Substitutions in a minibinder against Csm2

The surface this binder covered on Csm2, a CRISPR type III-A-associated protein from a Candidatus Bathyarchaeota archaeon, was mostly helical, with a cluster of aromatic side chains, a scattering of charges and stretches of adjoining loop. All structures and binding outcomes here were computational predictions, and none was measured.

Target sequence: MSPKKIDRRKHEIIVSPLLLNRVFQSILERRFTEAERRLEEIETKIREKNYDEFKRGFMQALKGMILMHRSNDRDTFLNNIDLKDTDALKKYYREFSKSAENRLHADYDRGYFLALAKYMSFILKRAKSKGALSGKN

Starting binder, 70 residues: DDEEEFITSVPWLLSGPRENRPAGRFEGLIKRLRRLKRRLAKSDSESDREKQRRVDAALAEAERLLRAAQ

Predicted complex (target, then binder):
């Protein structure tokens, strides 16, 4: 019998990829008021079902991404990540994805890591698209 | 190795924005670190001694942050 953990993860974090990507894009473009508005929309959708610790951690990570970029706080990981270093981004993606599945972590922290993994994935997809073009302007 | 991955990932949880780190999360994290510390204390292996040092460092920082949040 297949483990139920995979089904529970998919069931607990059903968020429109389009809406989530709009939040990430807004953050990268420094449109933080828009990012906050889109984030409220995501939270409303998530609250329509059971709002557990995993979802709380996921939402907190998204809110934290906005805070990190707005503040330019050098103590945060986002200010220390080179968004052009795809090898480092791939390493972070793998680490965050593994942590989101590690049962030694509390559900809150697993949700937090899943959001970080999705952000890394979004950045990687943007970098690959730009890297596929011959003009790196 | 779930233990190695857990230990390695703890600093990410301690370095986020202070507004995003409610005291209750540190209490939960500290309990999980103490549980792991108790398991490691029963081991004589060299690799587990290195894990012990890393867990002790993570505990010290998590406890410091909890005190600062109170």
């Amino acid at each position: 019998m297949s483990p139920k953990k995979i089904d529970r993860r998919k069931h607990e974090i059903i968020v429109s990829p389009l809406l989530l990507n709009r939040v990430f894009q807004s953050i990268l473009e420094r449109r933080f008021t828009e990012a906050e508005r889109r984030l409220e929309e995501i939270e409303t959708k998530i609250r329509e079902k059971n709002y557990d610790e995993f979802k709380r951690g996921f939402m907190q990570a998204l809110k934290g991404m906005i805070l990190m970029h707005r503040s330019n706080d050098r103590d945060t990981f986002l200010n220390n990540i080179d968004l052009k270093d795809t090898d480092a981004l791939k390493k972070y993606y793998r680490e965050f994805s593994k942590s989101a599945e590690n049962r030694l972590h509390a559900d809150y922290d697993r949700g937090y890591f899943l959001a970080l993994a999705k952000y890394m994935s979004f950045i990687l997809k943007r970098a690959k698209s730009k890297g596929a073009l011959s003009g790196k302007n | 190795d779930d233990e190695e991955e857990f230990i390695t990932s703890v600093p990410w949880l301690l370095s986020g924005p202070r507004e995003n780190r409610p005291a209750g999360r540190f209490e939960g994290l500290i309990k999980r670190l103490r549980r792991l510390k108790r398991r490691l204390a029963k081991s004589d292996s060299e690799s587990d001694r290195e894990k012990q040092r890393r867990v002790d460092a993570a505990l010290a920082e998590a406890e410091r942050l909890l005190r600062a949040a109170q």

The binder's first helix set F6 against target L104 and H105, and W12 among the target's aromatics. The following loop reached target Q60 and M68, while the second helix met target residues between L104 and D109. Each mutant was made from, and compared with, the best design so far, which I call the incumbent.

The predicted affinity conferred by N20Y with R32L trailed that of the incumbent. In the binder's loop, N20 had hydrogen bonded to target Q60, whereas tyrosine only lay against Q60, K63 and L67. In the second helix, leucine gave up R32's hydrogen bond to the target L104 backbone, and binder R25 lost its salt bridge to target D109. Losing polar contacts probably hurt, though neither substitution was tested alone.

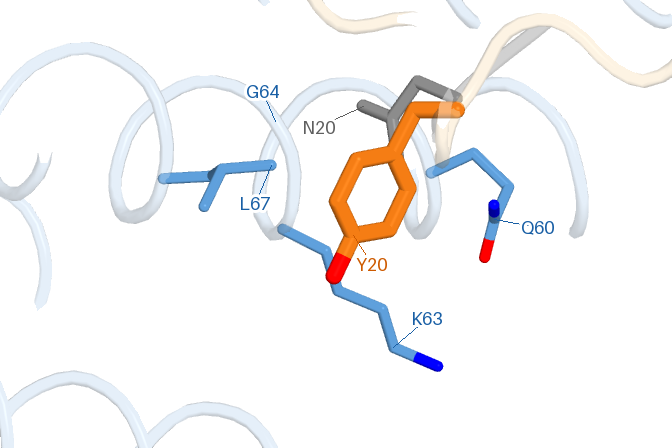
N20Y, with the old side chain gray, the new one orange, and target Q60, K63, G64 and L67 blue. In every panel, a dashed line is a polar contact in that particular model; the text goes by what most predictions agree on, which may be fewer bonds.

The pair L13Q and R25K was predicted to be strongly affinity-reducing. L13, in the first helix, had rested on target D109 and F113, and glutamine kept only F113. Lysine preserved R25's salt bridge to target D109 but left Y108. Binder S9 also lost its hydrogen bond to target H105. Keeping the charge apparently could not make up for the thinner packing.

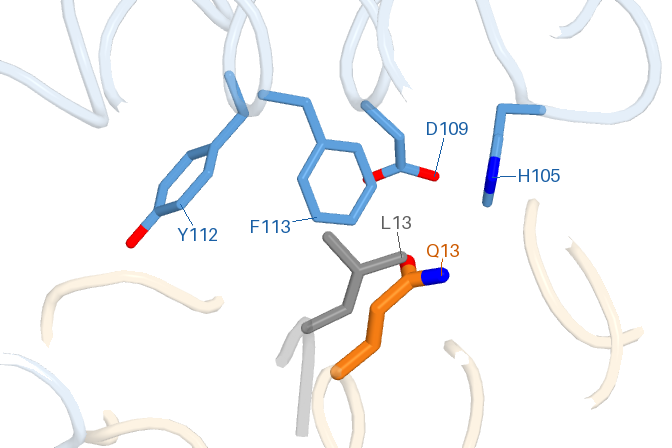
L13Q beside target H105, D109, Y112 and F113.

The mutant carrying L13F and P22I was modelled as a far weaker binder than the incumbent. Phenylalanine kept target D109 but lost F113, and loop position 22, which had only grazed target Y108, made no lasting contact. Binder N20 also loosened its hold on target Q60. Either an ill-fitting ring or a loop deprived of proline's stiffness could have been responsible.

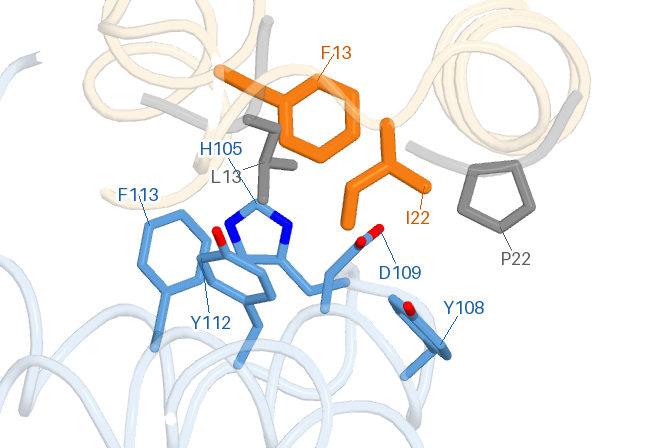
L13F and P22I with target H105, Y108, D109, Y112 and F113.

With D2E, predicted binding was essentially unaffected. At the start of the first helix, glutamate kept the backbone hydrogen bond to target N102 and added a salt bridge and a hydrogen bond to R103. Such contacts may gain little where water competes for them.

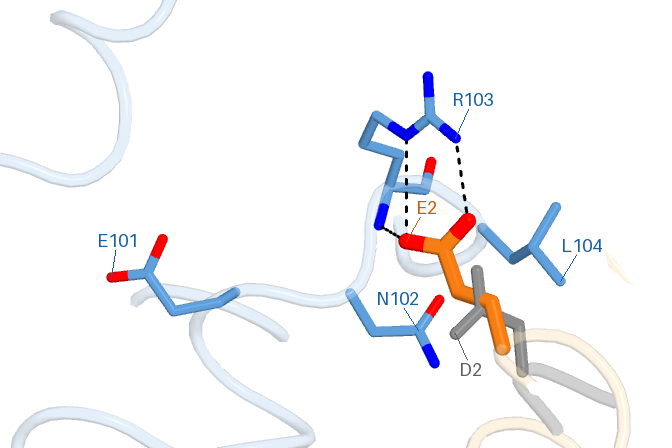
D2E near target E101, N102, R103 and L104.

The computed affinity with L13Y roughly equalled the incumbent's. Tyrosine retained leucine's contacts with target D109 and F113 and added a hydrogen bond to H105. The position could evidently accommodate a ring, so bulk alone seems a poor explanation for the earlier phenylalanine mutant. Leucine stayed.

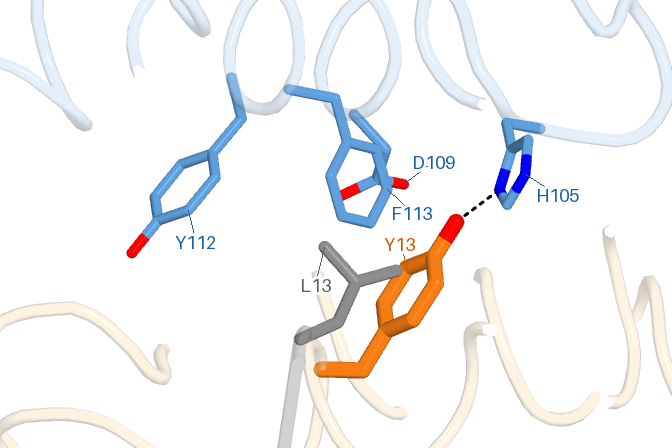
L13Y among target H105, D109, Y112 and F113.

F6R came out as sharply affinity-reducing in the prediction. Phenylalanine had lain against target L104 and H105, and the arginine mutant could not be placed reliably, leaving its contacts unknown. A flexible, charged side chain was presumably a poor replacement for a flat, nonpolar one.

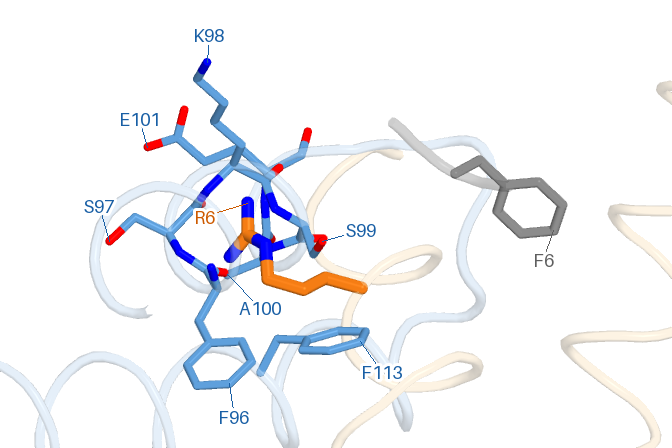
F6R laid onto the earlier design's pose, with target F96 through E101 and F113.

The S9T and R25Q mutant was a weaker predicted binder than the incumbent. In the first helix, threonine kept serine's contacts with target H105 and F113 and added E95 and S99. Glutamine reduced the salt bridge with target D109 to a neutral hydrogen bond, and binder N20 lost some contact with target Q60. Those losses may have outweighed the additions, but the substitutions were not separated.

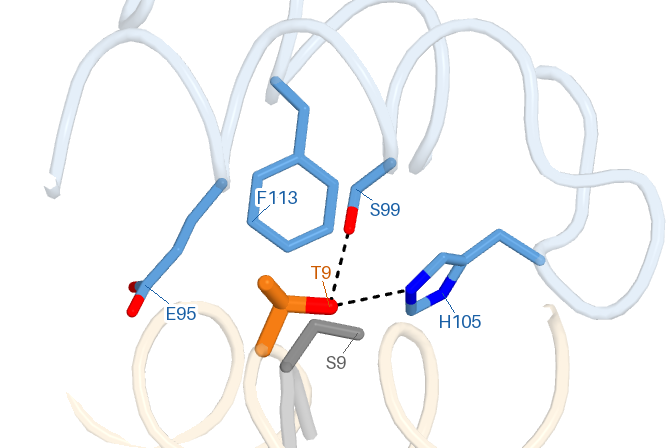
S9T with target E95, S99, H105 and F113.

With L13S and R25N, modelled binding suffered badly. The small serine only brushed target D109 and F113, where leucine had sat snugly. Asparagine hydrogen bonded to target R56 and Y108 but gave up the D109 salt bridge. The new hydrogen bonds apparently did not repay what was lost.

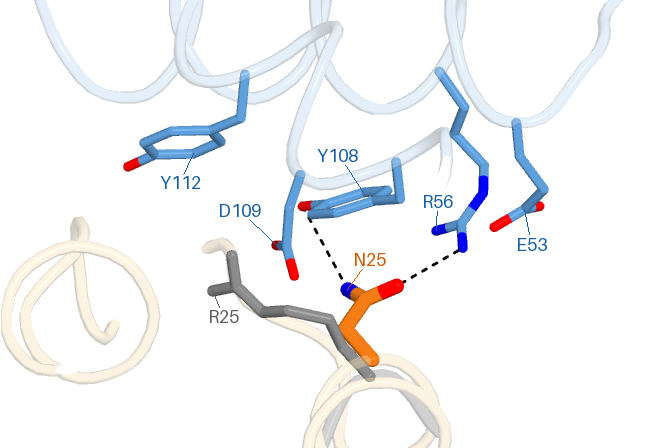
R25N with target E53, R56, Y108, D109 and Y112.

The predicted affinity conferred by W12Y with L65A exceeded that of the incumbent. Tyrosine kept tryptophan's place against target F77, Y92, F96 and F113 and added a hydrogen bond to E95. A ring tipped with a hydroxyl suits an aromatic pocket with an acid beside it. Binder position 65, in the third helix, had no stable target contact before or after, so W12Y was the likelier cause, though it was not isolated. Both substitutions were carried forward.

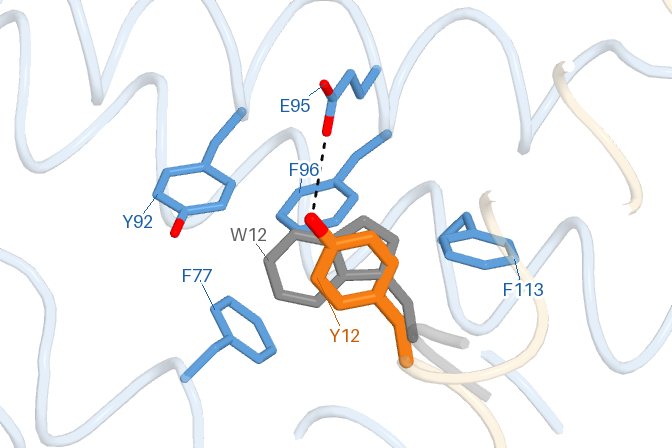
W12Y among target F77, Y92, E95, F96 and F113.

F6I was computed to be strongly affinity-reducing. Phenylalanine had covered target L104 and H105, but as with arginine, no trustworthy bound arrangement emerged. Since isoleucine is nonpolar too, the ring's shape or reach probably mattered beyond simple hydrophobicity.

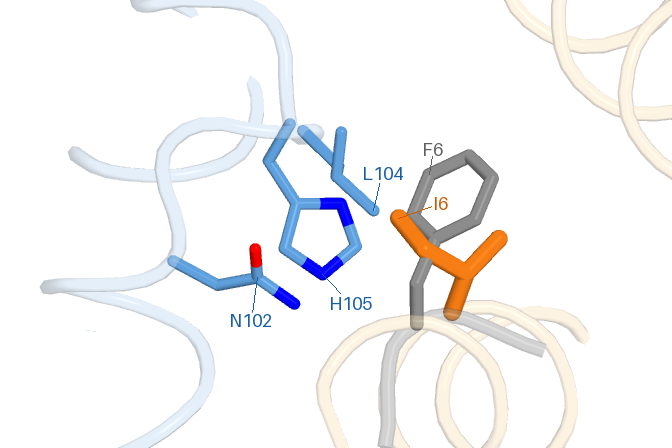
F6I near target N102, L104 and H105.

The mutant with Y12M and S15L was expected to bind more weakly than the incumbent. Methionine still met target F77 and F113 but lost Y92, F96 and the E95 hydrogen bond, while binder L13 lost target Y112. Loop position 15 only skimmed the target with either residue, which suggested that the missing ring and hydroxyl were the larger cost.

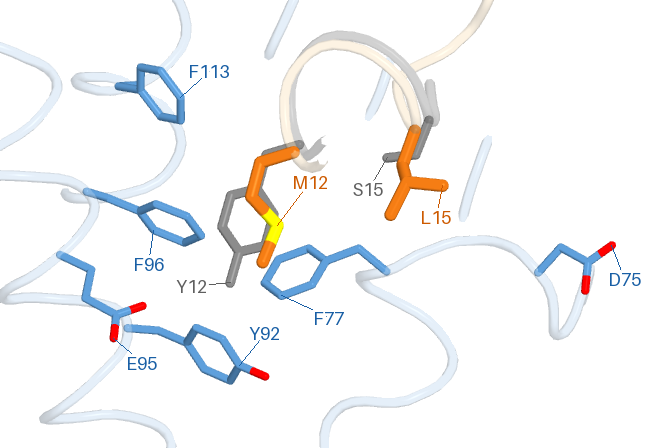
Y12M and S15L with target D75, F77, Y92, E95, F96 and F113.

As for D2W, computed binding hardly moved. Tryptophan leaned on target N102 and made the same backbone hydrogen bond as aspartate. A contact made through the binder's backbone would explain why such different side chains were tolerated.

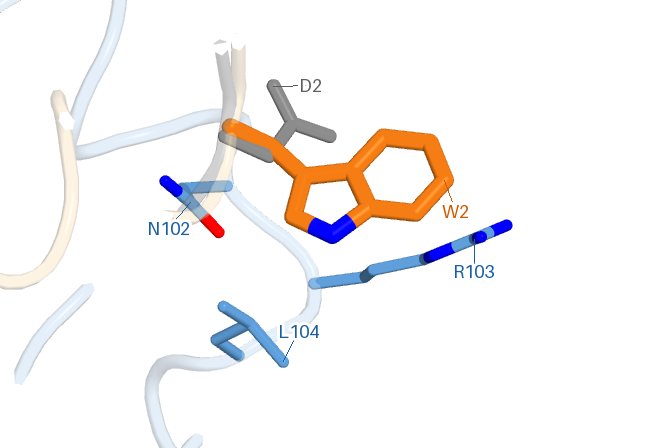
D2W beside target N102, R103 and L104.

The modelled affinity with P17K and R25L about matched the incumbent's. In the loop, proline had touched target G64, L67 and M68, while lysine found no stable partner. Leucine kept target Y108 without the D109 salt bridge, and binder N20 lost its hydrogen bonding to target Q60. The contacts did not explain why so much loss cost so little, and neither substitution was kept.

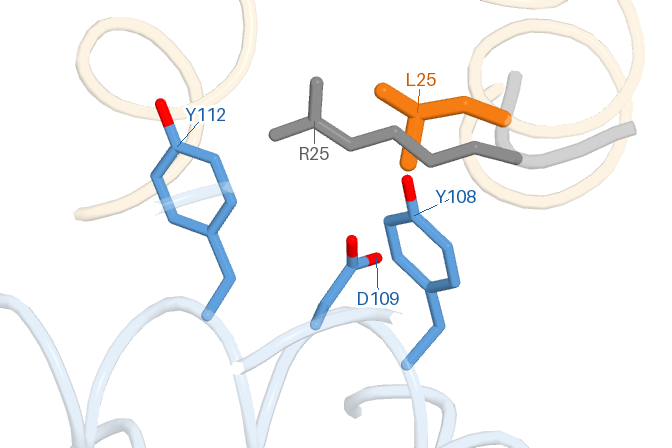
R25L with target Y108, D109 and Y112.

L29F registered as heavily affinity-reducing in the prediction. This second-helix leucine had made no persistent target contact, and phenylalanine merely grazed target D109. The larger ring may have disturbed the binder's own packing, but the interface contacts gave no answer.

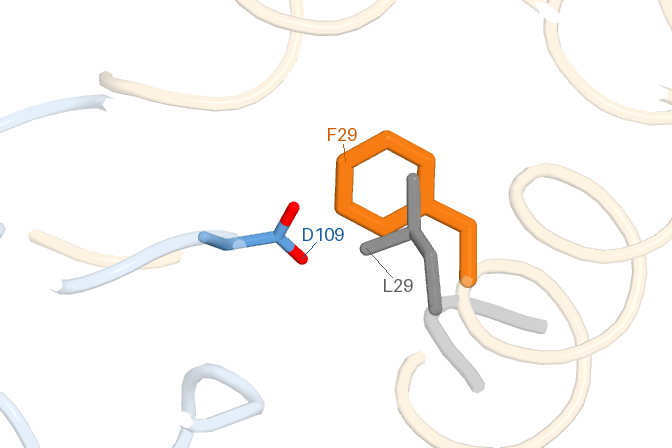
L29F near target D109.

The E19R mutant was predicted to bind much like the incumbent. Glutamate in the loop had rested on target L67, which arginine scarcely reached. Neither that contact nor the sign of the charge seemed important, and glutamate remained.

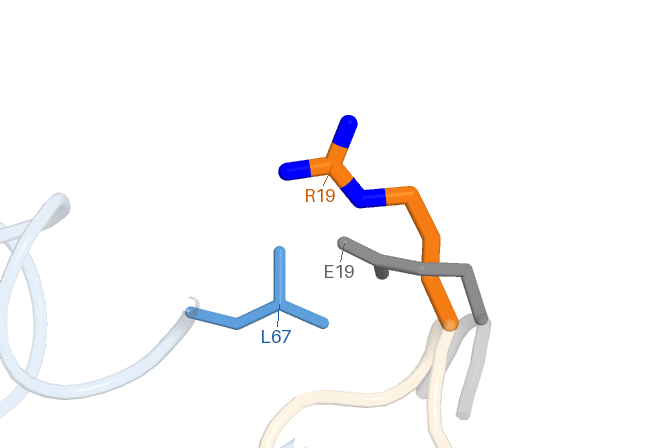
E19R next to target L67.

With P17L, predicted binding improved. Leucine kept proline's contact with target M68 and exchanged G64 and L67 for Y112, plausibly a better nonpolar fit for its longer side chain. Binder R25 also switched its salt bridge from target D109 to E53, and binder E19 left target L67, so a wider rearrangement may have contributed. This mutant became the incumbent.

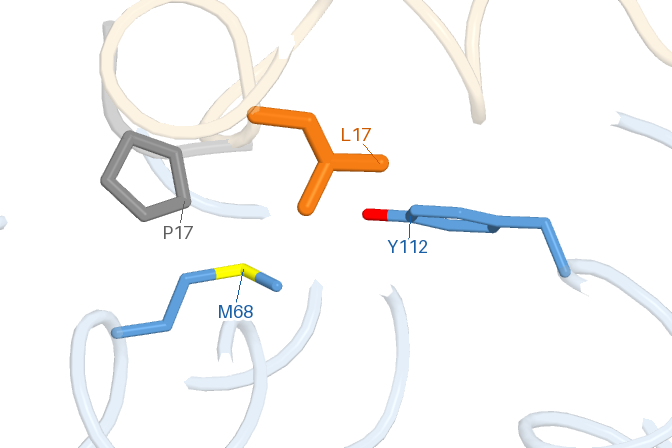
P17L with target M68 and Y112, the old binder laid onto the new pose.

The best design overall carried W12Y, P17L and L65A. It was predicted to bind better than the starting design, and its interface was modelled with confidence.

Final sequence: DDEEEFITSVPYLLSGLRENRPAGRFEGLIKRLRRLKRRLAKSDSESDREKQRRVDAALAEAERALRAAQ

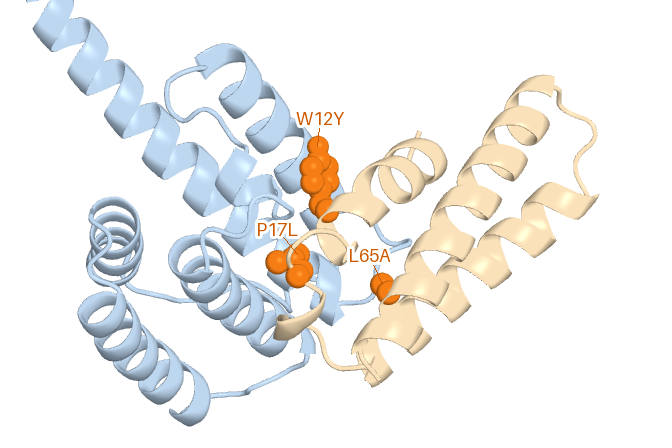
The final complex, with the target pale blue, the binder pale orange and the side chains changed from the start as orange spheres.

The predictions favored a binder anchored by its first helix. That meant phenylalanine at position 6 against target L104 and H105, and tyrosine at 12 in the aromatic pocket, within hydrogen bonding reach of target E95. Position 13 did best with leucine or tyrosine, both of which spanned target D109 and F113. In the loop, leucine was favored at 17, against target M68 and Y112.

Around that core, the best design kept polar contacts from binder S9, N20, R25 and R32, with R21 taking over the salt bridge to target D109, although arginine at 25 was not shown to be essential. Binder positions 2 and 19 tolerated change without benefit. The predictions argued against replacing the rings at 6 and 12 or putting phenylalanine at 29 and, less certainly because the substitutions came in pairs, against serine, glutamine or phenylalanine at 13.